The target is a DUF6916 domain-containing protein from Geobacteraceae: MSEALTRSDFAGCLGSIFRVGPASDDQLELTLQQVSELTNCPGQESFSIILRGPAERLLQQGTYPFEHDRLGLQEIFIVPVARDKQGISYEAIFNRLVL

The starting design is a 68-residue helical minibinder: SYWGQSSADDYDEAVEVVRELGEDASIIDAVKALKERLPNASESYLLMVVELAKKYGGEEWLEKLLSQ

Predicted structure:
């Protein structure tokens, strides 16, 4: 049994900051902007989140060790999905098998 | 190696699989096909990268995003 985060865990942290980076003075801050509704398919549940970061620093798709004041260290795979003058949006998808 | 590097390669594989199977293929078919390329990956991991690949595609989308 794993202690994976739930949709509720993320929903309770809307507007909060996920941080990633090598040193304390070079961390990138991404804001938890959106948490989707739970979707169900046979044998699985899934939801997604949107993280929003600064326009001048792109994180390429990949898994990053995010630090979060309430959720702790979370390794999250993100994909950049939108960009405008104010920032870049990234999506992560979380799923689990309901067997 | 940098954190995130291997997942980016797996995502690229998922994009290729999705492209080969076409838009009408189910997520399950794409996961099965990707499992053949990544036999040691968990089903949950494969599903995650396939879902993202189906939704956003590959580097072509990213390059368009960056070129604006």
């Amino acid at each position: 049994m794993s202690e994976a985060l739930t949709r509720s865990d993320f929903a309770g942290c809307l507007g909060s900051i996920f941080r990633v980076g090598p040193a304390s003075d070079d961390q990138l801050e991404l804001t938890l902007q959106q948490v989707s509704e739970l979707t169900n398919c046979p044998g699985q549940e899934s939801f997604s989140i949107i993280l929003r970061g600064p326009a001048e620093r792109l994180l390429q798709q990949g898994t990053y060790p995010f630090e979060h004041d309430r959720l702790g260290l979370q390794e999250i795979f993100i994909v950049p999905v939108a960009r405008d003058k104010q920032g870049i949006s990234y999506e992560a998808i979380f799923n689990r098998l309901v067997l | 190696s940098y954190w995130g590097q291997s997942s980016a390669d797996d995502y690229d594989e998922a994009v290729e699989v999705v492209r080969e199977l076409g838009e009408d293929a189910s997520i399950i078919d794409a996961v099965k096909a990707l499992k053949e390329r990544l036999p040691n990956a968990s089903e949950s991991y494969l599903l995650m990268v396939v879902e993202l690949a189906k939704k956003y595609g590959g580097e072509e989308w990213l390059e368009k995003l960056l070129s604006q």

The site lies mostly on the target's strands, where hydrophobic F77, V79, V81 and I93 sit alongside polar E91 and N95, with Q61 on a nearby loop. All structures and outcomes here are computed predictions that no measurement has verified. Each candidate is built from, and compared with, the best design so far, called the reference.

Q: What comes of changing the binder's helix 4 with W to M at position 61, L to S at position 62 and L to M at position 65?

A: The calculation disfavors this candidate. Neither it nor the starting design is placed reliably on the target, so contacts cannot explain the difference.

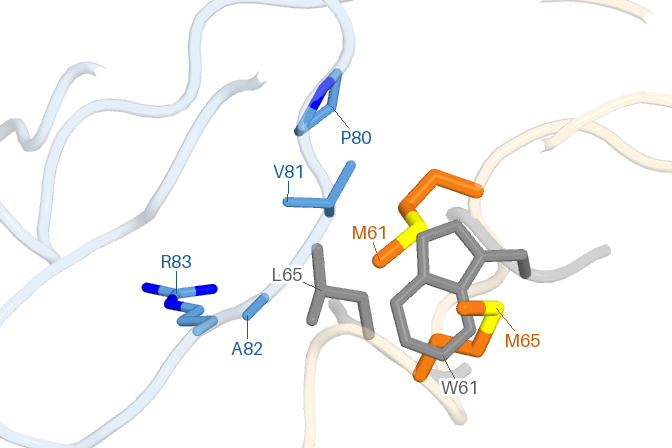
The replacements at positions 61 and 65, old side chains gray and new ones orange, with target P80, V81, A82 and R83 in blue. Each close-up shows one of several predicted models, with close polar atoms joined by dashes; only those that persist from model to model count as bonds in the text.

Q: How about Y to W at position 11, in helix 1, with S to Q at position 44, in helix 3?

A: The pair is favored and becomes the reference. The binder now has a well-defined placement, with W11 against target Q61, F77 and V79, and its Q44 grazing target N95. The larger ring plausibly helps by covering hydrophobic surface, though neither replacement is tested alone.

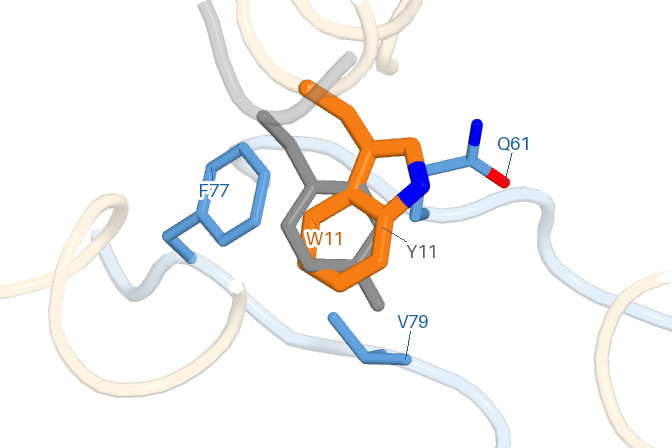
Y to W at position 11, with target Q61, F77 and V79.

Q: What follows from S to Y at loop position 6, Y to F at position 45 in helix 3 and L to V at position 65?

A: This set is disfavored. In the reference, binder S6 has no stable partner, Y45 rests on target F77, and L65 meets target P80, A82 and R83. The shorter valine may reach that patch poorly, but the new placement is too uncertain to tell.

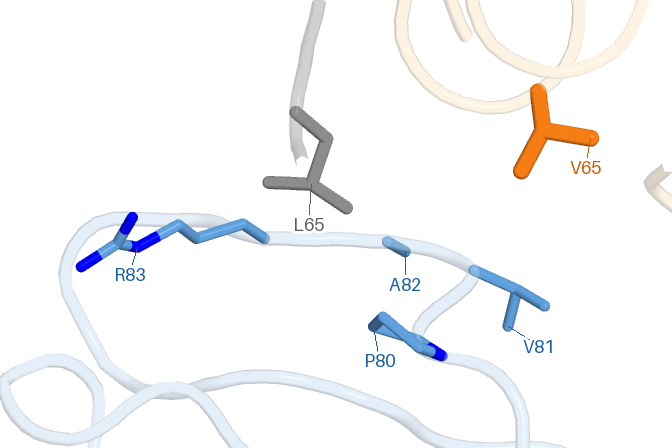
L to V at position 65, overlaid on the reference pose, with target P80, V81, A82 and R83.

Q: Within helix 3, what do Q to N at position 44 and V to L at position 49 do?

A: They come out about even, and the reference stays. Binder N44 contacts target R96 and hydrogen-bonds to the L97 backbone, while position 49 still touches target F77. Elsewhere, gains such as binder M48 on target I93 may offset losses such as binder Y45 on target F77.

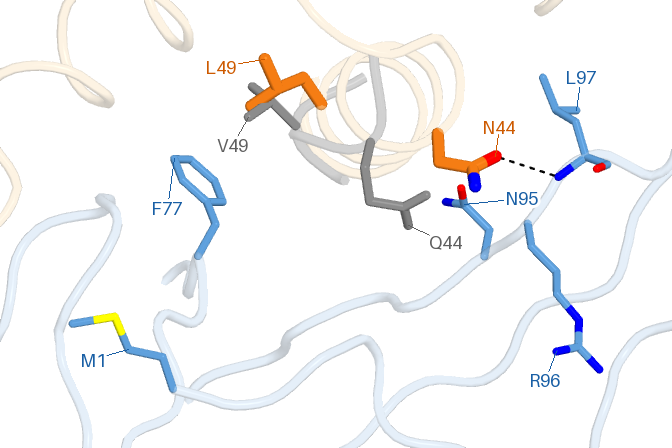
The replacements at positions 44 and 49, with target F77, N95, R96 and L97.

Q: What about E to V at position 51 and L to R at position 52, both in helix 3, with Q to R at position 68 in the tail?

A: The calculation strongly disfavors them and finds no dependable binding mode. Binder L52 had nestled among target F77, V79, E91, A92 and I93, a largely nonpolar patch where burying arginine is probably costly. The hydrogen bonds from binder E51 to target Q44 and N95, and from binder Q68 to target R83, are also at stake.

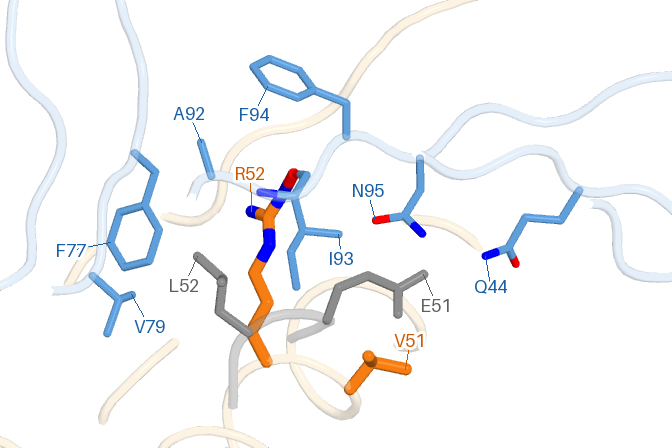
The replacements at positions 51 and 52, with target Q44, F77, V79, I93 and N95.

Q: How does the design fare with S to N at position 1, I to Q at position 27 in helix 2 and L to V at position 52?

A: It is strongly disfavored, and its placement becomes unclear. The binder's terminal S1 has no lasting contact in the reference, and I27 only brushes target Q44. Suspicion therefore falls on V52, which is shorter than leucine and less suited to a helix.

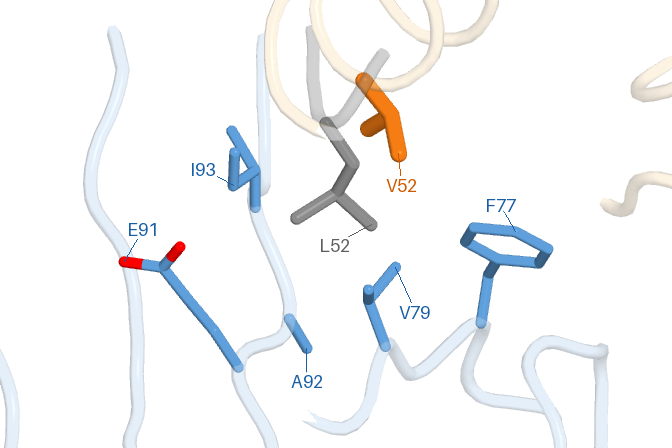
L to V at position 52, with target F77, V79 and I93.

Q: What happens with W to F at position 11, Q to N at position 44 and W to H at position 61?

A: The combination is disfavored. It shrinks both the ring facing target Q61, F77 and V79 and the ring lying on target V81, and shortens the side chain near target N95. With no trustworthy new arrangement, the cause stays open.

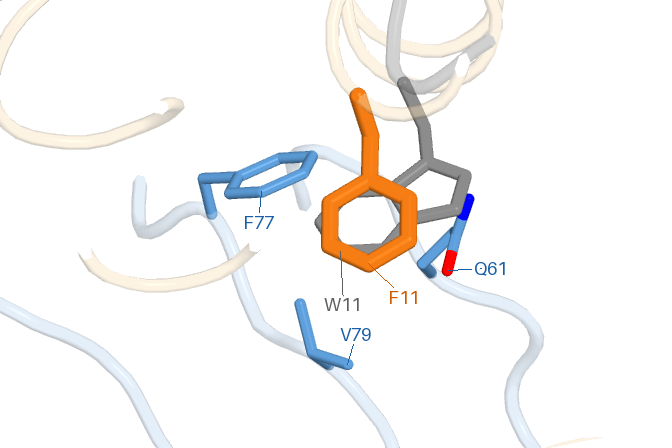
W to F at position 11, with target Q61, F77 and V79.

Q: And I to S at position 27, M to W at position 48 in helix 3 and L to D at position 66 in helix 4?

A: These are disfavored, leaving the binder without a clear position. Its flexible M48 had fitted against target I76, F77 and F94, and its L66 against target P80. Tryptophan may crowd the first spot, and aspartate may match the second poorly.

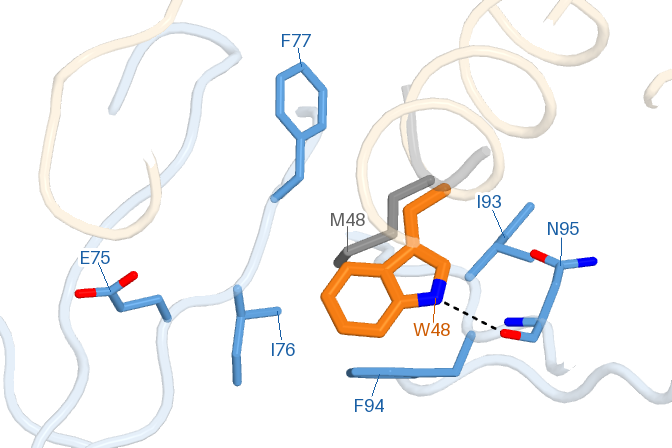
M to W at position 48, with target I76, F77 and F94.

Q: What results from I to Y at position 27, Q to H at position 44 and L to V at position 52?

A: This candidate is heavily disfavored and cannot be placed with confidence. Binder I27 and Q44 only skim the target in the reference. Valine at position 52 has now fared badly with different companions, suggesting that leucine's reach toward target F77, V79 and I93 matters.

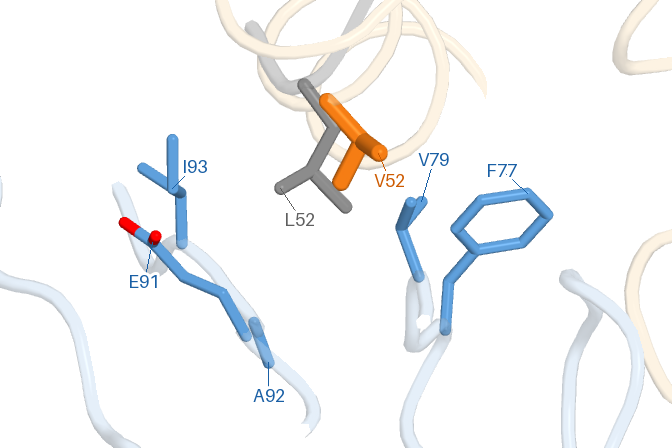
L to V at position 52, superimposed on the reference pose, with target F77, V79 and I93.

Q: What is the effect of M to E at position 48 with E to Y at position 51?

A: The calculation has no real preference, so the reference is kept. Both new side chains lean on target I93, while position 51 gives up its hydrogen bonds. Binder K55 and L62 also leave target E91 and V79, respectively. The new packing may compensate for these losses.

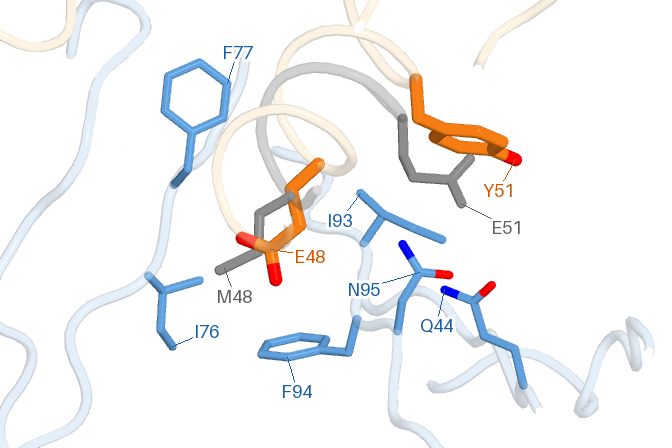
The replacements at positions 48 and 51, with target Q44, F77, I93 and N95.

Q: How do S to L at loop position 7, W to Y at position 61 and L to W at position 62 compare?

A: They are disfavored, and no convincing complex emerges. Binder S7 had touched target G62 and hydrogen-bonded to the T63 backbone, a bond leucine's side chain cannot make. Binder W61 and L62 had covered target V81 and V79, so altered packing there could also contribute.

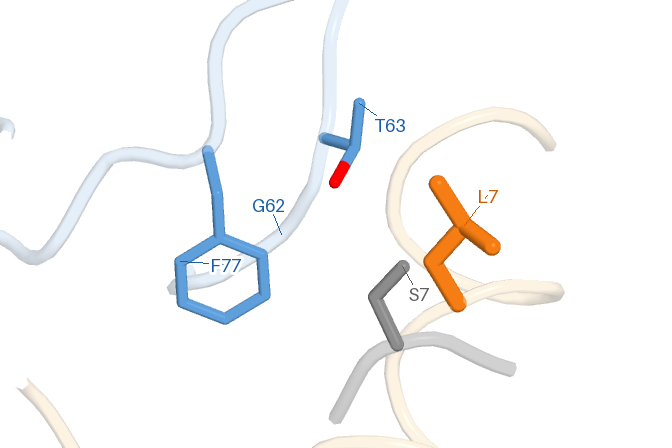
S to L at position 7, with target G62, T63 and F77.

Q: What of G to N at loop position 4, W to S at position 11 and E to I at position 51?

A: They are disfavored by a wide margin, and the binding mode is unresolved. Binder G4 had made only glancing contact, around target G62. More likely causes are that serine cannot cover target F77 and V79 as a ring does, and isoleucine offers target N95 no side-chain hydrogen bond.

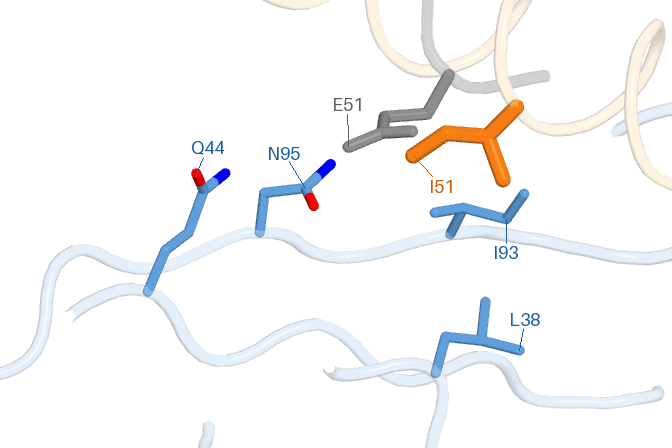
E to I at position 51, with target Q44, I93 and N95.

Q: Where do L to F at position 52 and L to R at position 66 lead?

A: To a disfavored candidate with no reliable placement. A rigid ring may fit poorly where binder L52 sat among target F77, V79 and I93. Binder L66, which lay on target P80, changes too, and this candidate cannot separate the effects.

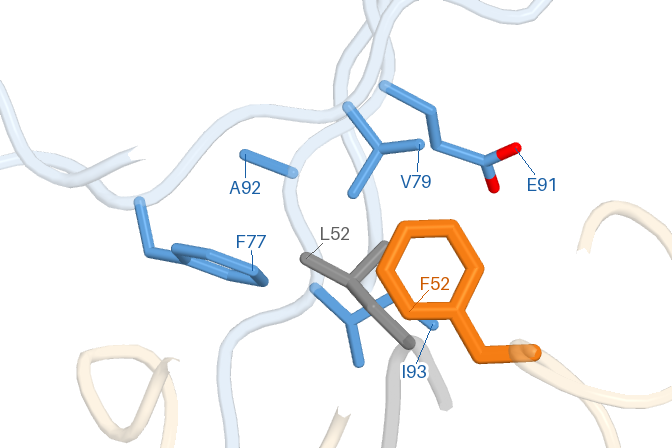
L to F at position 52, with target F77, V79 and I93.

Q: What if the replacements are Y to V at position 56, in helix 3, and L to H at position 65?

A: The result is roughly level, and the reference holds, although the binder adopts a different pose. V56 keeps the contact with target V81 but loses tyrosine's packing and hydrogen bond with target E91. Binder H65 leaves target P80, A82 and R83. The contacts do not explain why these losses cost so little.

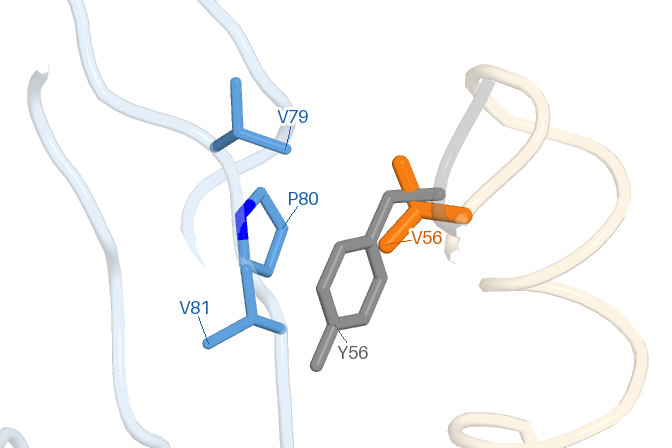
Y to V at position 56, the old binder overlaid on the new pose, with target V79, P80 and V81.

Q: How are M to F at position 48, E to Q at position 51 and Q to I at position 68 received?

A: The calculation strongly disfavors them and settles on no clear pose. Phenylalanine may fit less easily than methionine against target I76, F77 and F94, and isoleucine cannot reproduce glutamine's side-chain hydrogen bonding near target R83. Binder Q51 could in principle still bond to target N95, but no replacement is isolated.

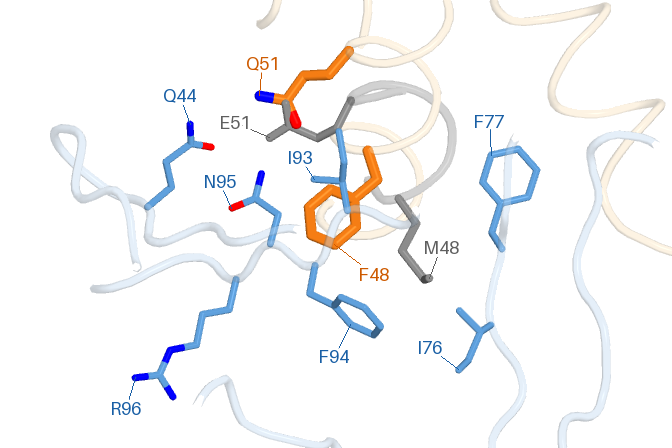
The replacements at positions 48 and 51, with target I76, F77, F94 and N95.

Q: What about Y to F at position 45, V to A at position 49 and L to E at position 52?

A: This set is strongly disfavored, and its placement is doubtful. All the original side chains press on target F77. Trimming position 49 and charging position 52, close to the target's acidic E91, probably spoils this hydrophobic face of helix 3.

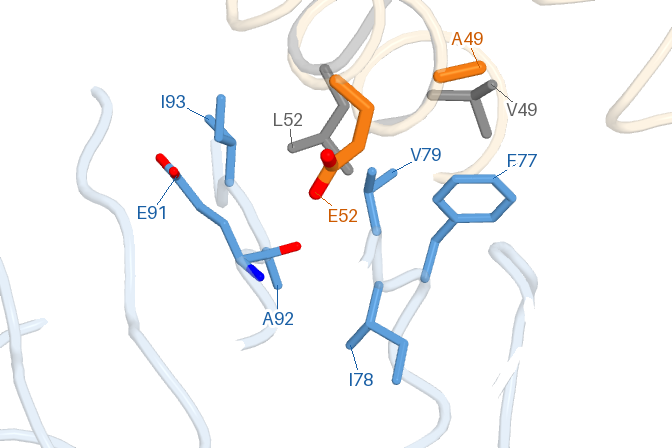
The replacements at positions 49 and 52, laid over the reference pose, with target F77, V79, E91 and I93.

Q: What comes of W to F at position 11, E to Q at position 51 and L to R at position 66?

A: The calculation strongly favors this candidate, which becomes the reference. Binder F11 retains the contacts with target Q61, F77 and V79. Binder Q51 still lies on target I93 and hydrogen-bonds to N95, though no longer to target Q44. Position 66 leaves target P80 and lightly touches Q61.

The binder's opening loop also changes partners. Its Y2 meets target P22 and hydrogen-bonds to D26, and its W3 reaches target L28. Meanwhile, binder S7 releases target G62 and T63, and binder V49 leaves target F77. The added aromatic contacts may explain the gain. Each of these replacements appeared earlier in a disfavored candidate, so their company seems to matter, and none earns sole credit.

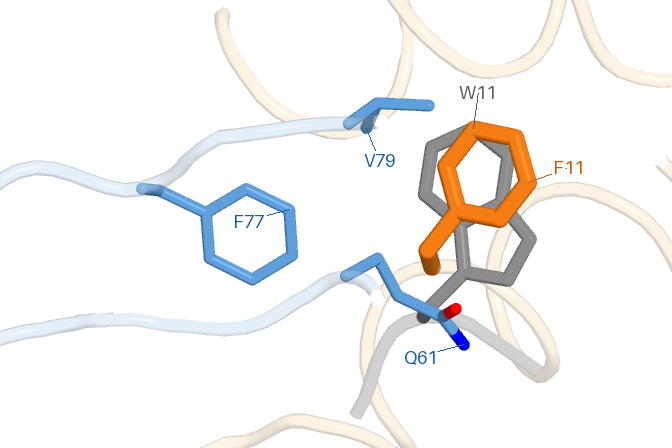
W to F at position 11, with target Q61, F77 and V79.

Q: Which design is best overall?

A: This last reference, which is strongly favored over the start and has a confidently predicted interface. It carries Y to F at position 11, S to Q at position 44, E to Q at position 51 and L to R at position 66.

Its sequence is: SYWGQSSADDFDEAVEVVRELGEDASIIDAVKALKERLPNASEQYLLMVVQLAKKYGGEEWLEKLRSQ

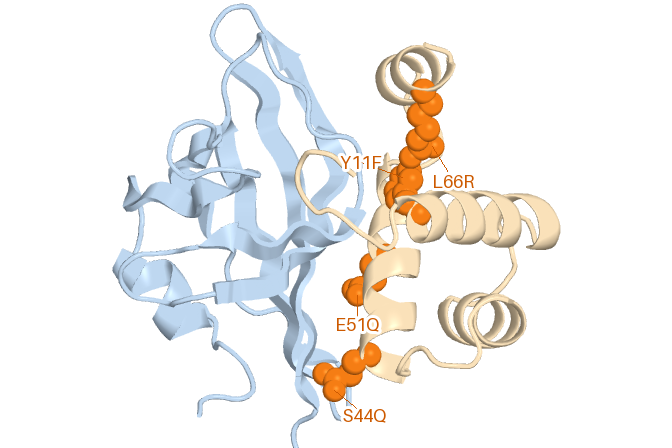
The final complex, target pale blue and binder pale orange, with side chains that differ from the start as orange spheres.

Q: What does this target want from a binder?

A: The predictions favor hydrophobic cover for target F77, V79 and I93, supplied by an aromatic ring at binder position 11 and leucine at 52, with support from Y45 and M48. Around that center, the favored design has polar partners: binder Q44 and Q51 hydrogen-bond to target N95, binder D12 to target Q61, and binder Y56 to target E91, which also forms a salt bridge with binder K55. The binder's aromatic Y2 and W3 extend the interface toward target P22 and L28.

The clearest thing to avoid is replacing L52, since every candidate with a shorter, aromatic or charged residue there is disfavored. Serine at position 11 and bulky rings at 48 also appear only in disfavored candidates, though always alongside other replacements.